Engineer: The target is a DUF2000 domain-containing protein from Bacteroidota.

Target sequence: MTYSNKIALIVRNDLLDWQKLNVASFLASAVAIEFPEVHGKPFVNASGSQYLPFVKHPVLVYQADDESQLKRAYARARERNLRIGIYTEPLFATKNEEENHIEIAKCTDDEQPLVGLVMYGDNKAVNKALDGLKFHP

Starting minibinder: VNIAAAVRGEDGEAEYELDFLIAYLVQVRSETSNPRFQDLMEQYEAASADDDDRRISLLEQIAAIAEALAQ

Co-folded model of the target and the binder:
């Protein structure tokens, strides 16, 4: 178990509420899919019924004022070899997973039209990548 | 939580515990109008990620206020 690792999400604060929820949901899911070590155990209630588990880590949510702040955090995360998930503006209009892949494949690292970012890895490295960002209200 | 060890990256369990504390502090921020708490949170957000001593000092002060508010 890598308890020292950190999950951090960054969402543009100028998105609609449903877009912020959608971005955060997909990006948190990406971490859970890729890293089995973050999986919690199913819950059991007083009746013995089970519920789906959470990830074990807090999922801290930061805001970015614009694409420039996201690209800075992206570059800093890449420099530190953190694991990265992205959400780009065209993905709001795609109809399936194949179209998501097509949209992301169109752009290089510098060209991605970011609206959300997730990073996972060494806690101190994540904190350094987040430099200057504020928590999302 | 050992905030100093966590911020300095000296104890992985402390780092993990600090992330839970931070999540709690963000929740407290939404519940309180305490001006010192709000100001210190803003200072923490603005503090350089490389300035361990300042980040430690701010988090200790913020946590102390959060504890007092819970009473």

Analyst: All structures and binding effects here are computed predictions, untested by experiment.

Engineer: What happens with binder mutations E to D at position 15 and E to G at position 45?

Analyst: E15 rests against target N123, while E45 lies against target K134 and F135, hydrogen-bonding to the F135 backbone. Predicted affinity is much lower, and no reliable pose emerges. Glycine removes the side chain and may loosen helix 3, but either mutation could be responsible.

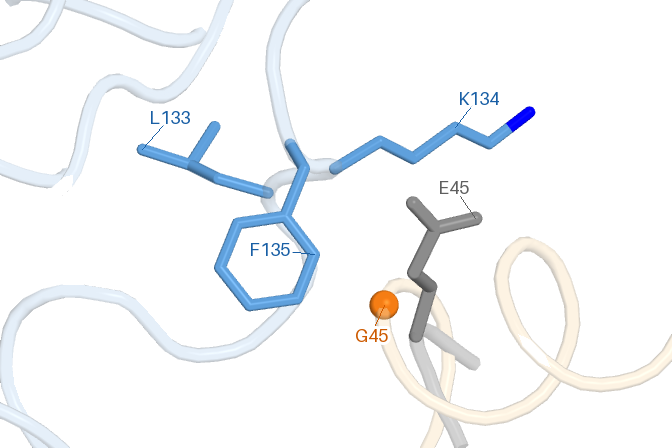
E to G at position 45 near target L133, K134 and F135, with the old side chain gray, the new orange and target residues blue. Only one of the repeated predictions is pictured each time, with dashes for its possible hydrogen bonds; the text follows the consensus of the predictions, so the two can differ.

Engineer: And Y to G at position 16?

Analyst: Y16, in helix 2, contacts target Y3, K56 and H57 and hydrogen-bonds to the K56 backbone. Predicted affinity is lower. Glycine only grazes Y3, so the ring probably supplies useful packing.

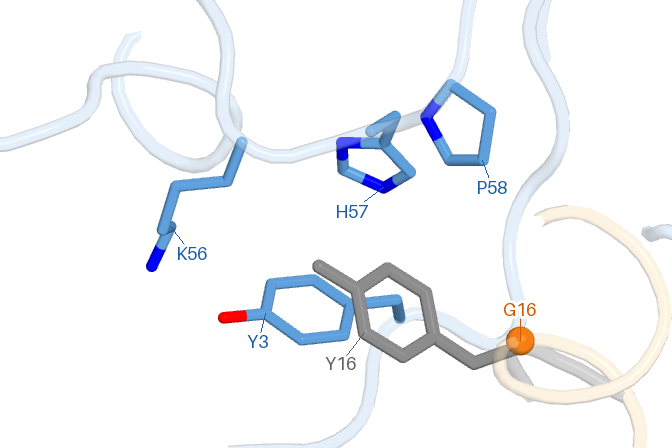
Y to G at position 16 near target Y3, K56, H57 and P58.

Engineer: Y to V at position 44?

Analyst: This helix 3 tyrosine leans on target F135. The candidate has much lower predicted affinity. Valine keeps no stable target contact, presumably being too short to reach.

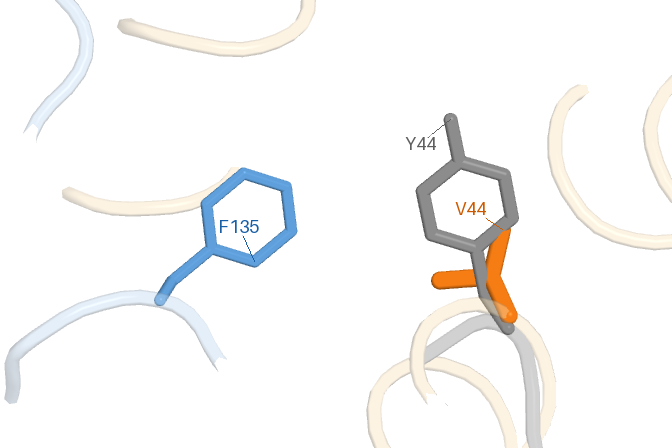
Y to V at position 44 beside target F135.

Engineer: What about E to K at position 45?

Analyst: It replaces the glutamate against target K134 and F135. Predicted affinity is far lower, with no dependable pose. A positive charge beside K134 may be repelled.

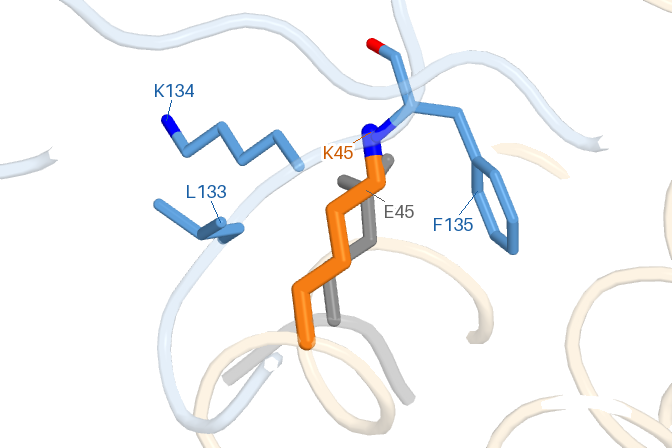
E to K at position 45, overlaid on the parent's pose, near target L133, K134 and F135.

Engineer: D to S at position 19, with E to Q at position 45?

Analyst: D19 touches target K6 and P58, forming a salt bridge with K6 and a hydrogen bond with N123. E45 adjoins target K134 and F135. Predicted affinity drops sharply, and the pose is uncertain. Both mutations remove a negative charge near a target lysine, so either could matter.

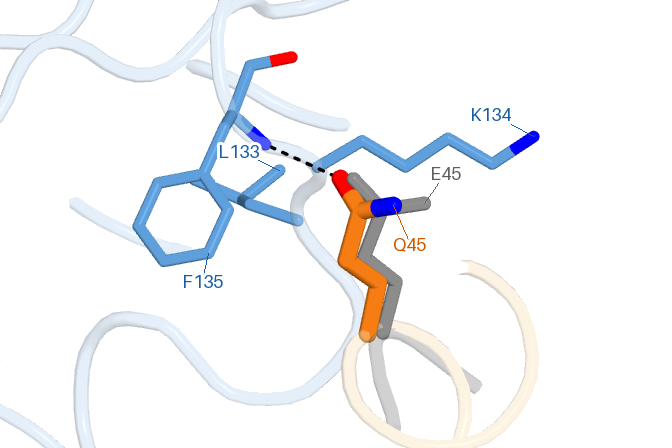
E to Q at position 45 near target L133, K134 and F135.

Engineer: E to D at position 15, with E to I at position 45?

Analyst: These glutamates meet target N123 and the K134–F135 stretch, respectively. The pair gives much lower predicted affinity and no trustworthy pose. Isoleucine offers bulk without charge, which may not suit K134, though the aspartate could contribute.

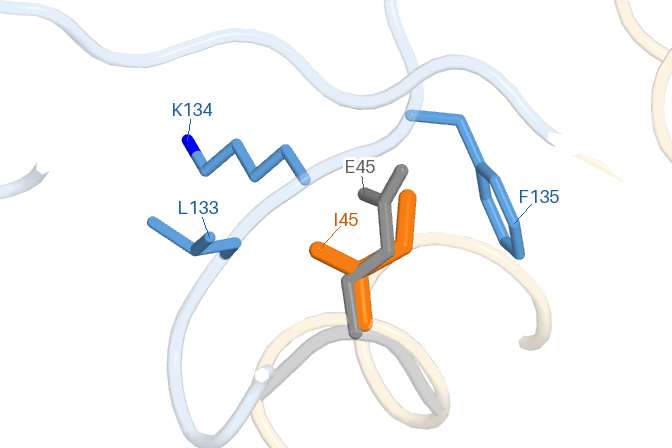
E to I at position 45, overlaid on the parent's pose, near target L133, K134 and F135.

Engineer: E to Y at position 13, with E to L at position 15?

Analyst: E13 only brushes target Y3, and E15 touches target N123. Predicted affinity comes out lower. Y13 now sits against Y3, and L15 against target S4 and N123, so the contacts don't explain the loss. Leucine may be a poor match for those polar neighbors.

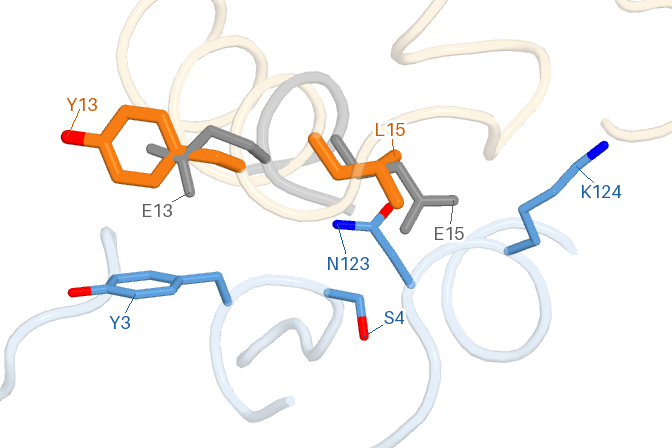
E to Y at position 13 and E to L at position 15 near target Y3, S4, N123 and K124.

Engineer: V to S at position 26?

Analyst: V26 reaches from helix 2 to target F135. With serine, predicted affinity is far lower and the binder has no convincing placement. That ring likely needs a nonpolar partner here.

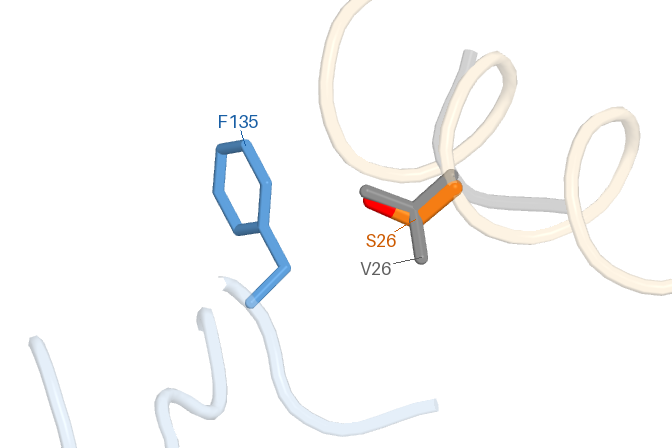
V to S at position 26 beside target F135.

Engineer: F to W at position 20?

Analyst: F20, in helix 2, rests on target P58. Predicted affinity is higher, and this candidate becomes the parent. Tryptophan keeps P58 and adds target H57, suggesting that its broader ring covers this loop more fully.

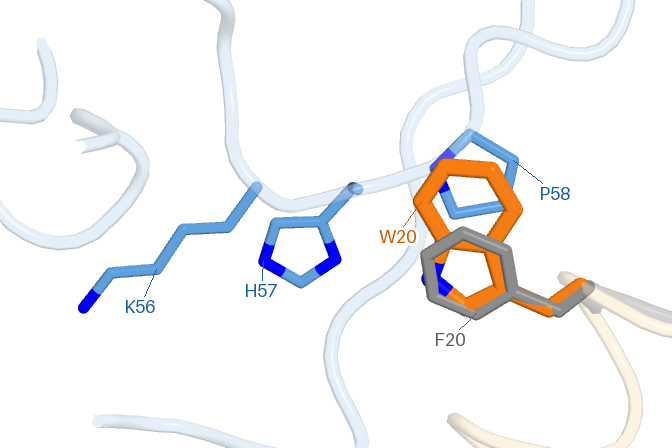
F to W at position 20 near target K56, H57 and P58.

Engineer: V to S at position 7, with A to G at position 47?

Analyst: The backbone of V7, in helix 1, hydrogen-bonds to target K124, and loop residue A47 skims target D131. Predicted affinity falls steeply, with no reliable pose. Both mutations remove nonpolar bulk and might unsettle the binder's fold, but their effects can't be separated.

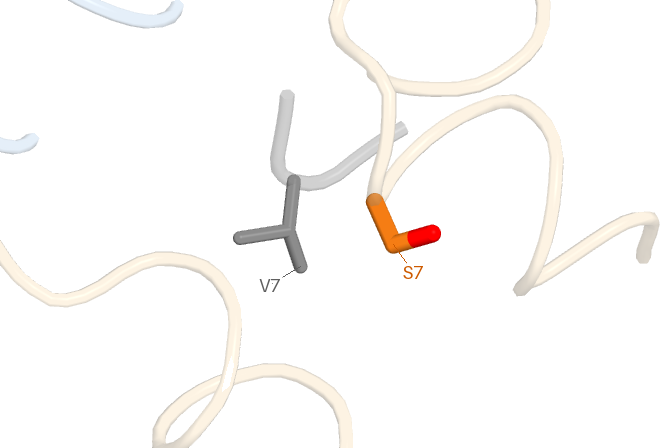
V to S at position 7, overlaid on the parent's pose, with no target residue close enough to draw.

Engineer: G to P at position 12, with W to R at position 20?

Analyst: G12 grazes target Y3 and S4, while W20 covers target H57 and P58. Lower affinity is predicted. P12 meets S4, and R20 keeps only P58. Binder Y16 slips from target K56 and H57 toward P58, and binder D19 gains target L60. Losing the ring, or stiffening the backbone with proline, may shift helix 2.

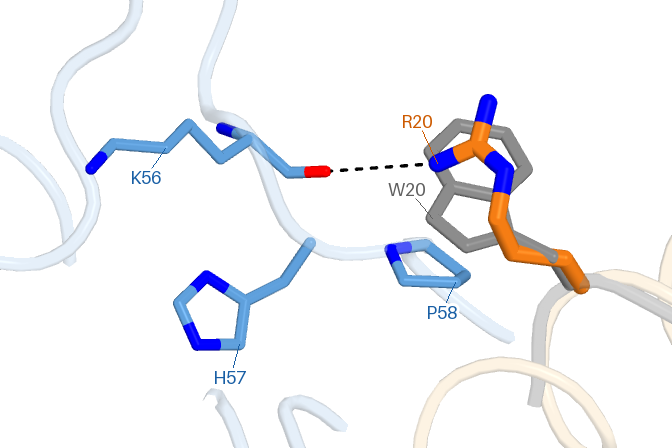
W to R at position 20 near target K56, H57 and P58.

Engineer: D to W at position 19?

Analyst: D19 pairs with target K6 and also contacts P58 and N123. Predicted affinity is much lower. Tryptophan spreads onto target Y3, S4 and N5 and still hydrogen-bonds to N123, as binder E15 now does. But the salt bridge disappears, and binder A49 no longer packs against target D131. The extra surface apparently cannot replace the charge pair.

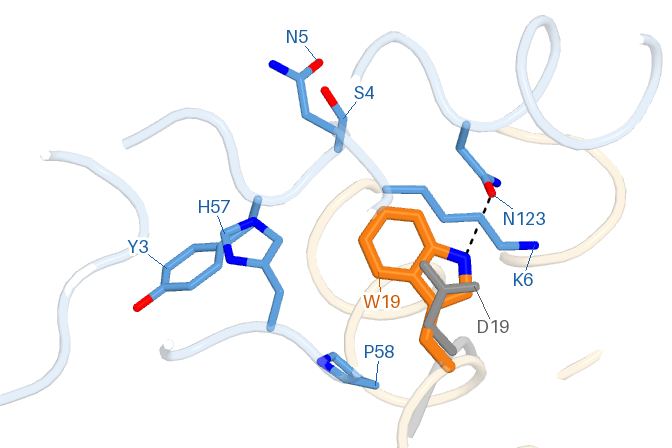
D to W at position 19 among target Y3, S4, N5, K6, H57, P58 and N123.

Engineer: E to K at position 13, with E to Q at position 15?

Analyst: In the parent, E13 hardly reaches target Y3, and E15 touches target S4 and N123. The candidate's predicted affinity is higher, so both mutations carry forward. K13 lies against Y3, and Q15 keeps N123. Shedding negative charge while staying polar may help, though neither mutation is isolated.

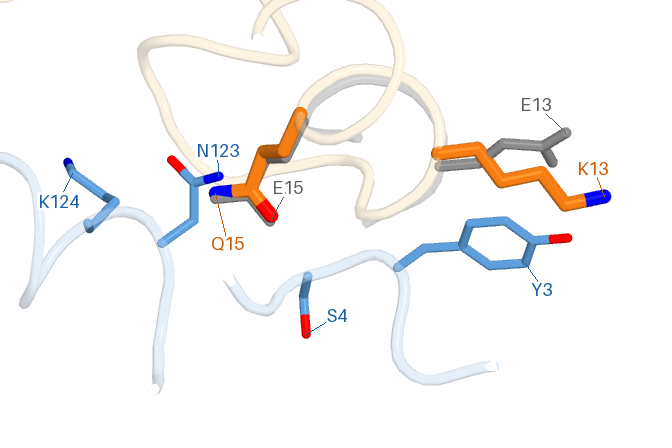
E to K at position 13 and E to Q at position 15 near target Y3, S4, N123 and K124.

Engineer: V to P at position 7, with Y to F at position 16?

Analyst: V7 now just skims target K124. Y16 contacts target M1, Y3, K56 and H57, hydrogen-bonding to the K56 backbone. Predicted affinity is far lower. P7 still skims K124, while F16 loses M1 and the hydrogen bond. The missing hydroxyl may matter, or proline may disrupt helix 1.

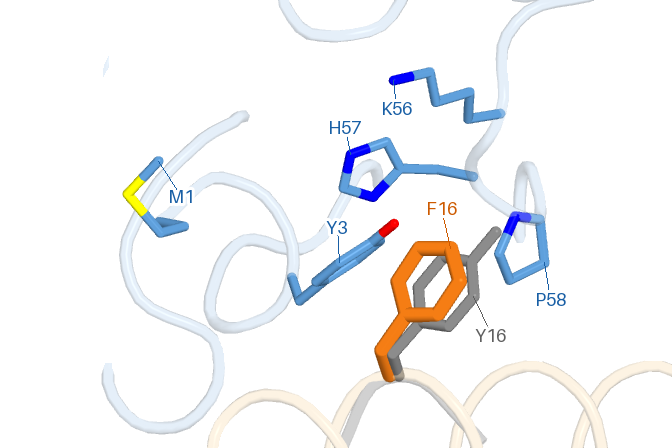
Y to F at position 16 near target M1, Y3, K56, H57 and P58.

Engineer: E to Q at position 45, alone?

Analyst: E45 still adjoins target K134 and hydrogen-bonds to the F135 backbone. Much lower affinity is predicted. Glutamine preserves those contacts, binder R29 gains a hydrogen bond to the target H136 backbone, and binder E42 a salt bridge with K134. The contacts don't account for the drop, but every replacement tried at 45 removes its negative charge, suggesting that the charge matters.

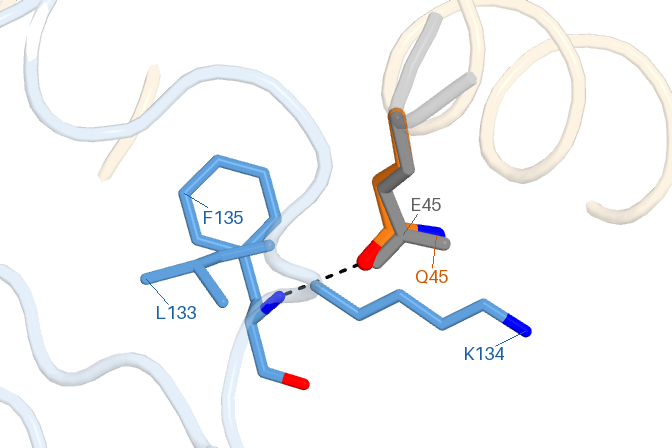
E to Q at position 45 beside target L133, K134 and F135.

Engineer: K to N at position 13, with Y to N at position 16?

Analyst: Both touch target Y3, and Y16 also reaches target M1, K56 and H57. Predicted affinity is lower. N13 has no lasting contact, and N16 keeps only Y3, hydrogen-bonding to its backbone. Asparagine seems too short to span this surface.

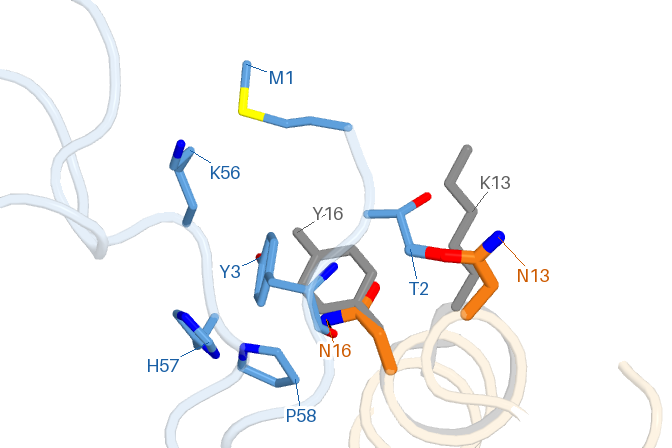
K to N at position 13 and Y to N at position 16 near target M1, T2, Y3, K56, H57 and P58.

Engineer: G to E at position 12?

Analyst: G12 lightly touches target Y3 and S4. Predicted affinity is essentially unchanged, and the parent stays. Glutamate settles against S4, probably too peripheral a contact to add much.

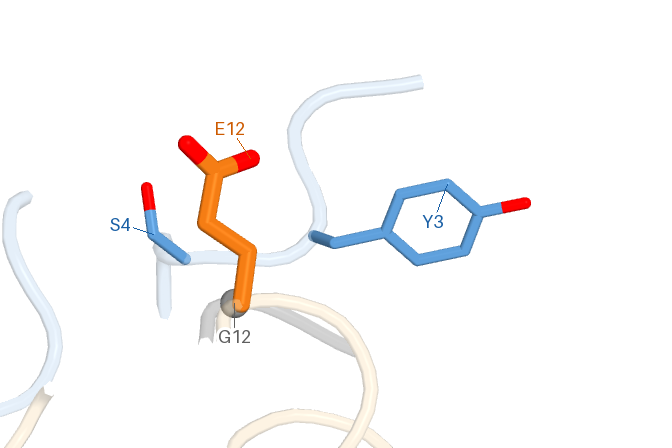
G to E at position 12 near target Y3 and S4.

Engineer: K to R at position 13, with D to H at position 50?

Analyst: K13 rests on target Y3, and loop residue D50 forms a salt bridge with target K128. Predicted affinity stays about level, so neither is kept. R13 adds a hydrogen bond to Y3, while H50 contacts K128 without the bridge. The changes may be individually neutral or may cancel.

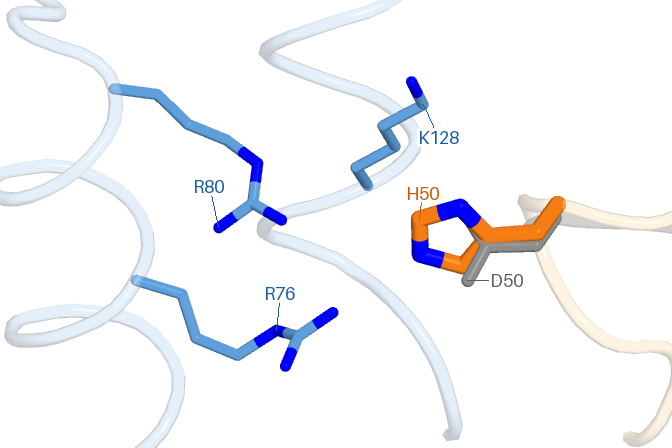
D to H at position 50 near target R76, R80 and K128.

Engineer: A to Y at position 23, with D to Y at position 50?

Analyst: A23, in helix 2, scarcely reaches target P58 and L60, and D50 pairs with target K128. Predicted affinity is higher, making this the parent. Y23 nestles against P58 and L60, while Y50 lies along K128 and hydrogen-bonds to target R76 and R80. Filling a nonpolar gap and reaching the arginines could each help.

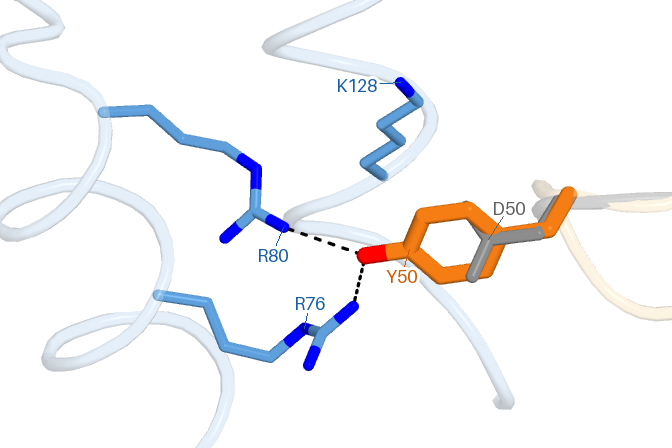
D to Y at position 50 near target R76, R80 and K128.

Engineer: Which design is best overall?

Analyst: The one carrying K13, Q15, W20, Y23 and Y50. Its modeled interface is confident, and its predicted affinity is much higher than the starting design's.

Final sequence: VNIAAAVRGEDGKAQYELDWLIYYLVQVRSETSNPRFQDLMEQYEAASAYDDDRRISLLEQIAAIAEALAQ

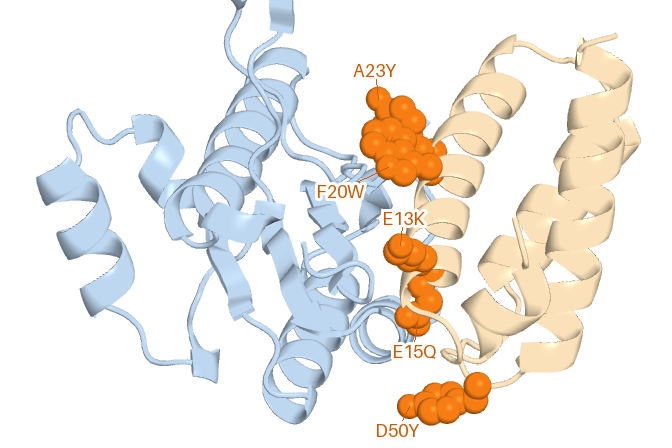
The final complex, with the target pale blue, the binder pale orange and changed side chains as orange spheres.

Engineer: What does this target want from a binder?

Analyst: The predictions favor nonpolar packing around target F135, from binder V26 and Y44 alongside I22 and M41. They also favor large aromatics along the target's K56–P58 loop, from binder Y16 and W20, and acidic side chains at binder 19 and 45, near target K6 and K134.

Binder Y23 with Y50, and K13 with Q15, are favored as pairs, with individual contributions unresolved. Avoid shrinking binder 16, 26 or 44, or removing the charge at 19 or 45, even when the replacement keeps or adds contacts.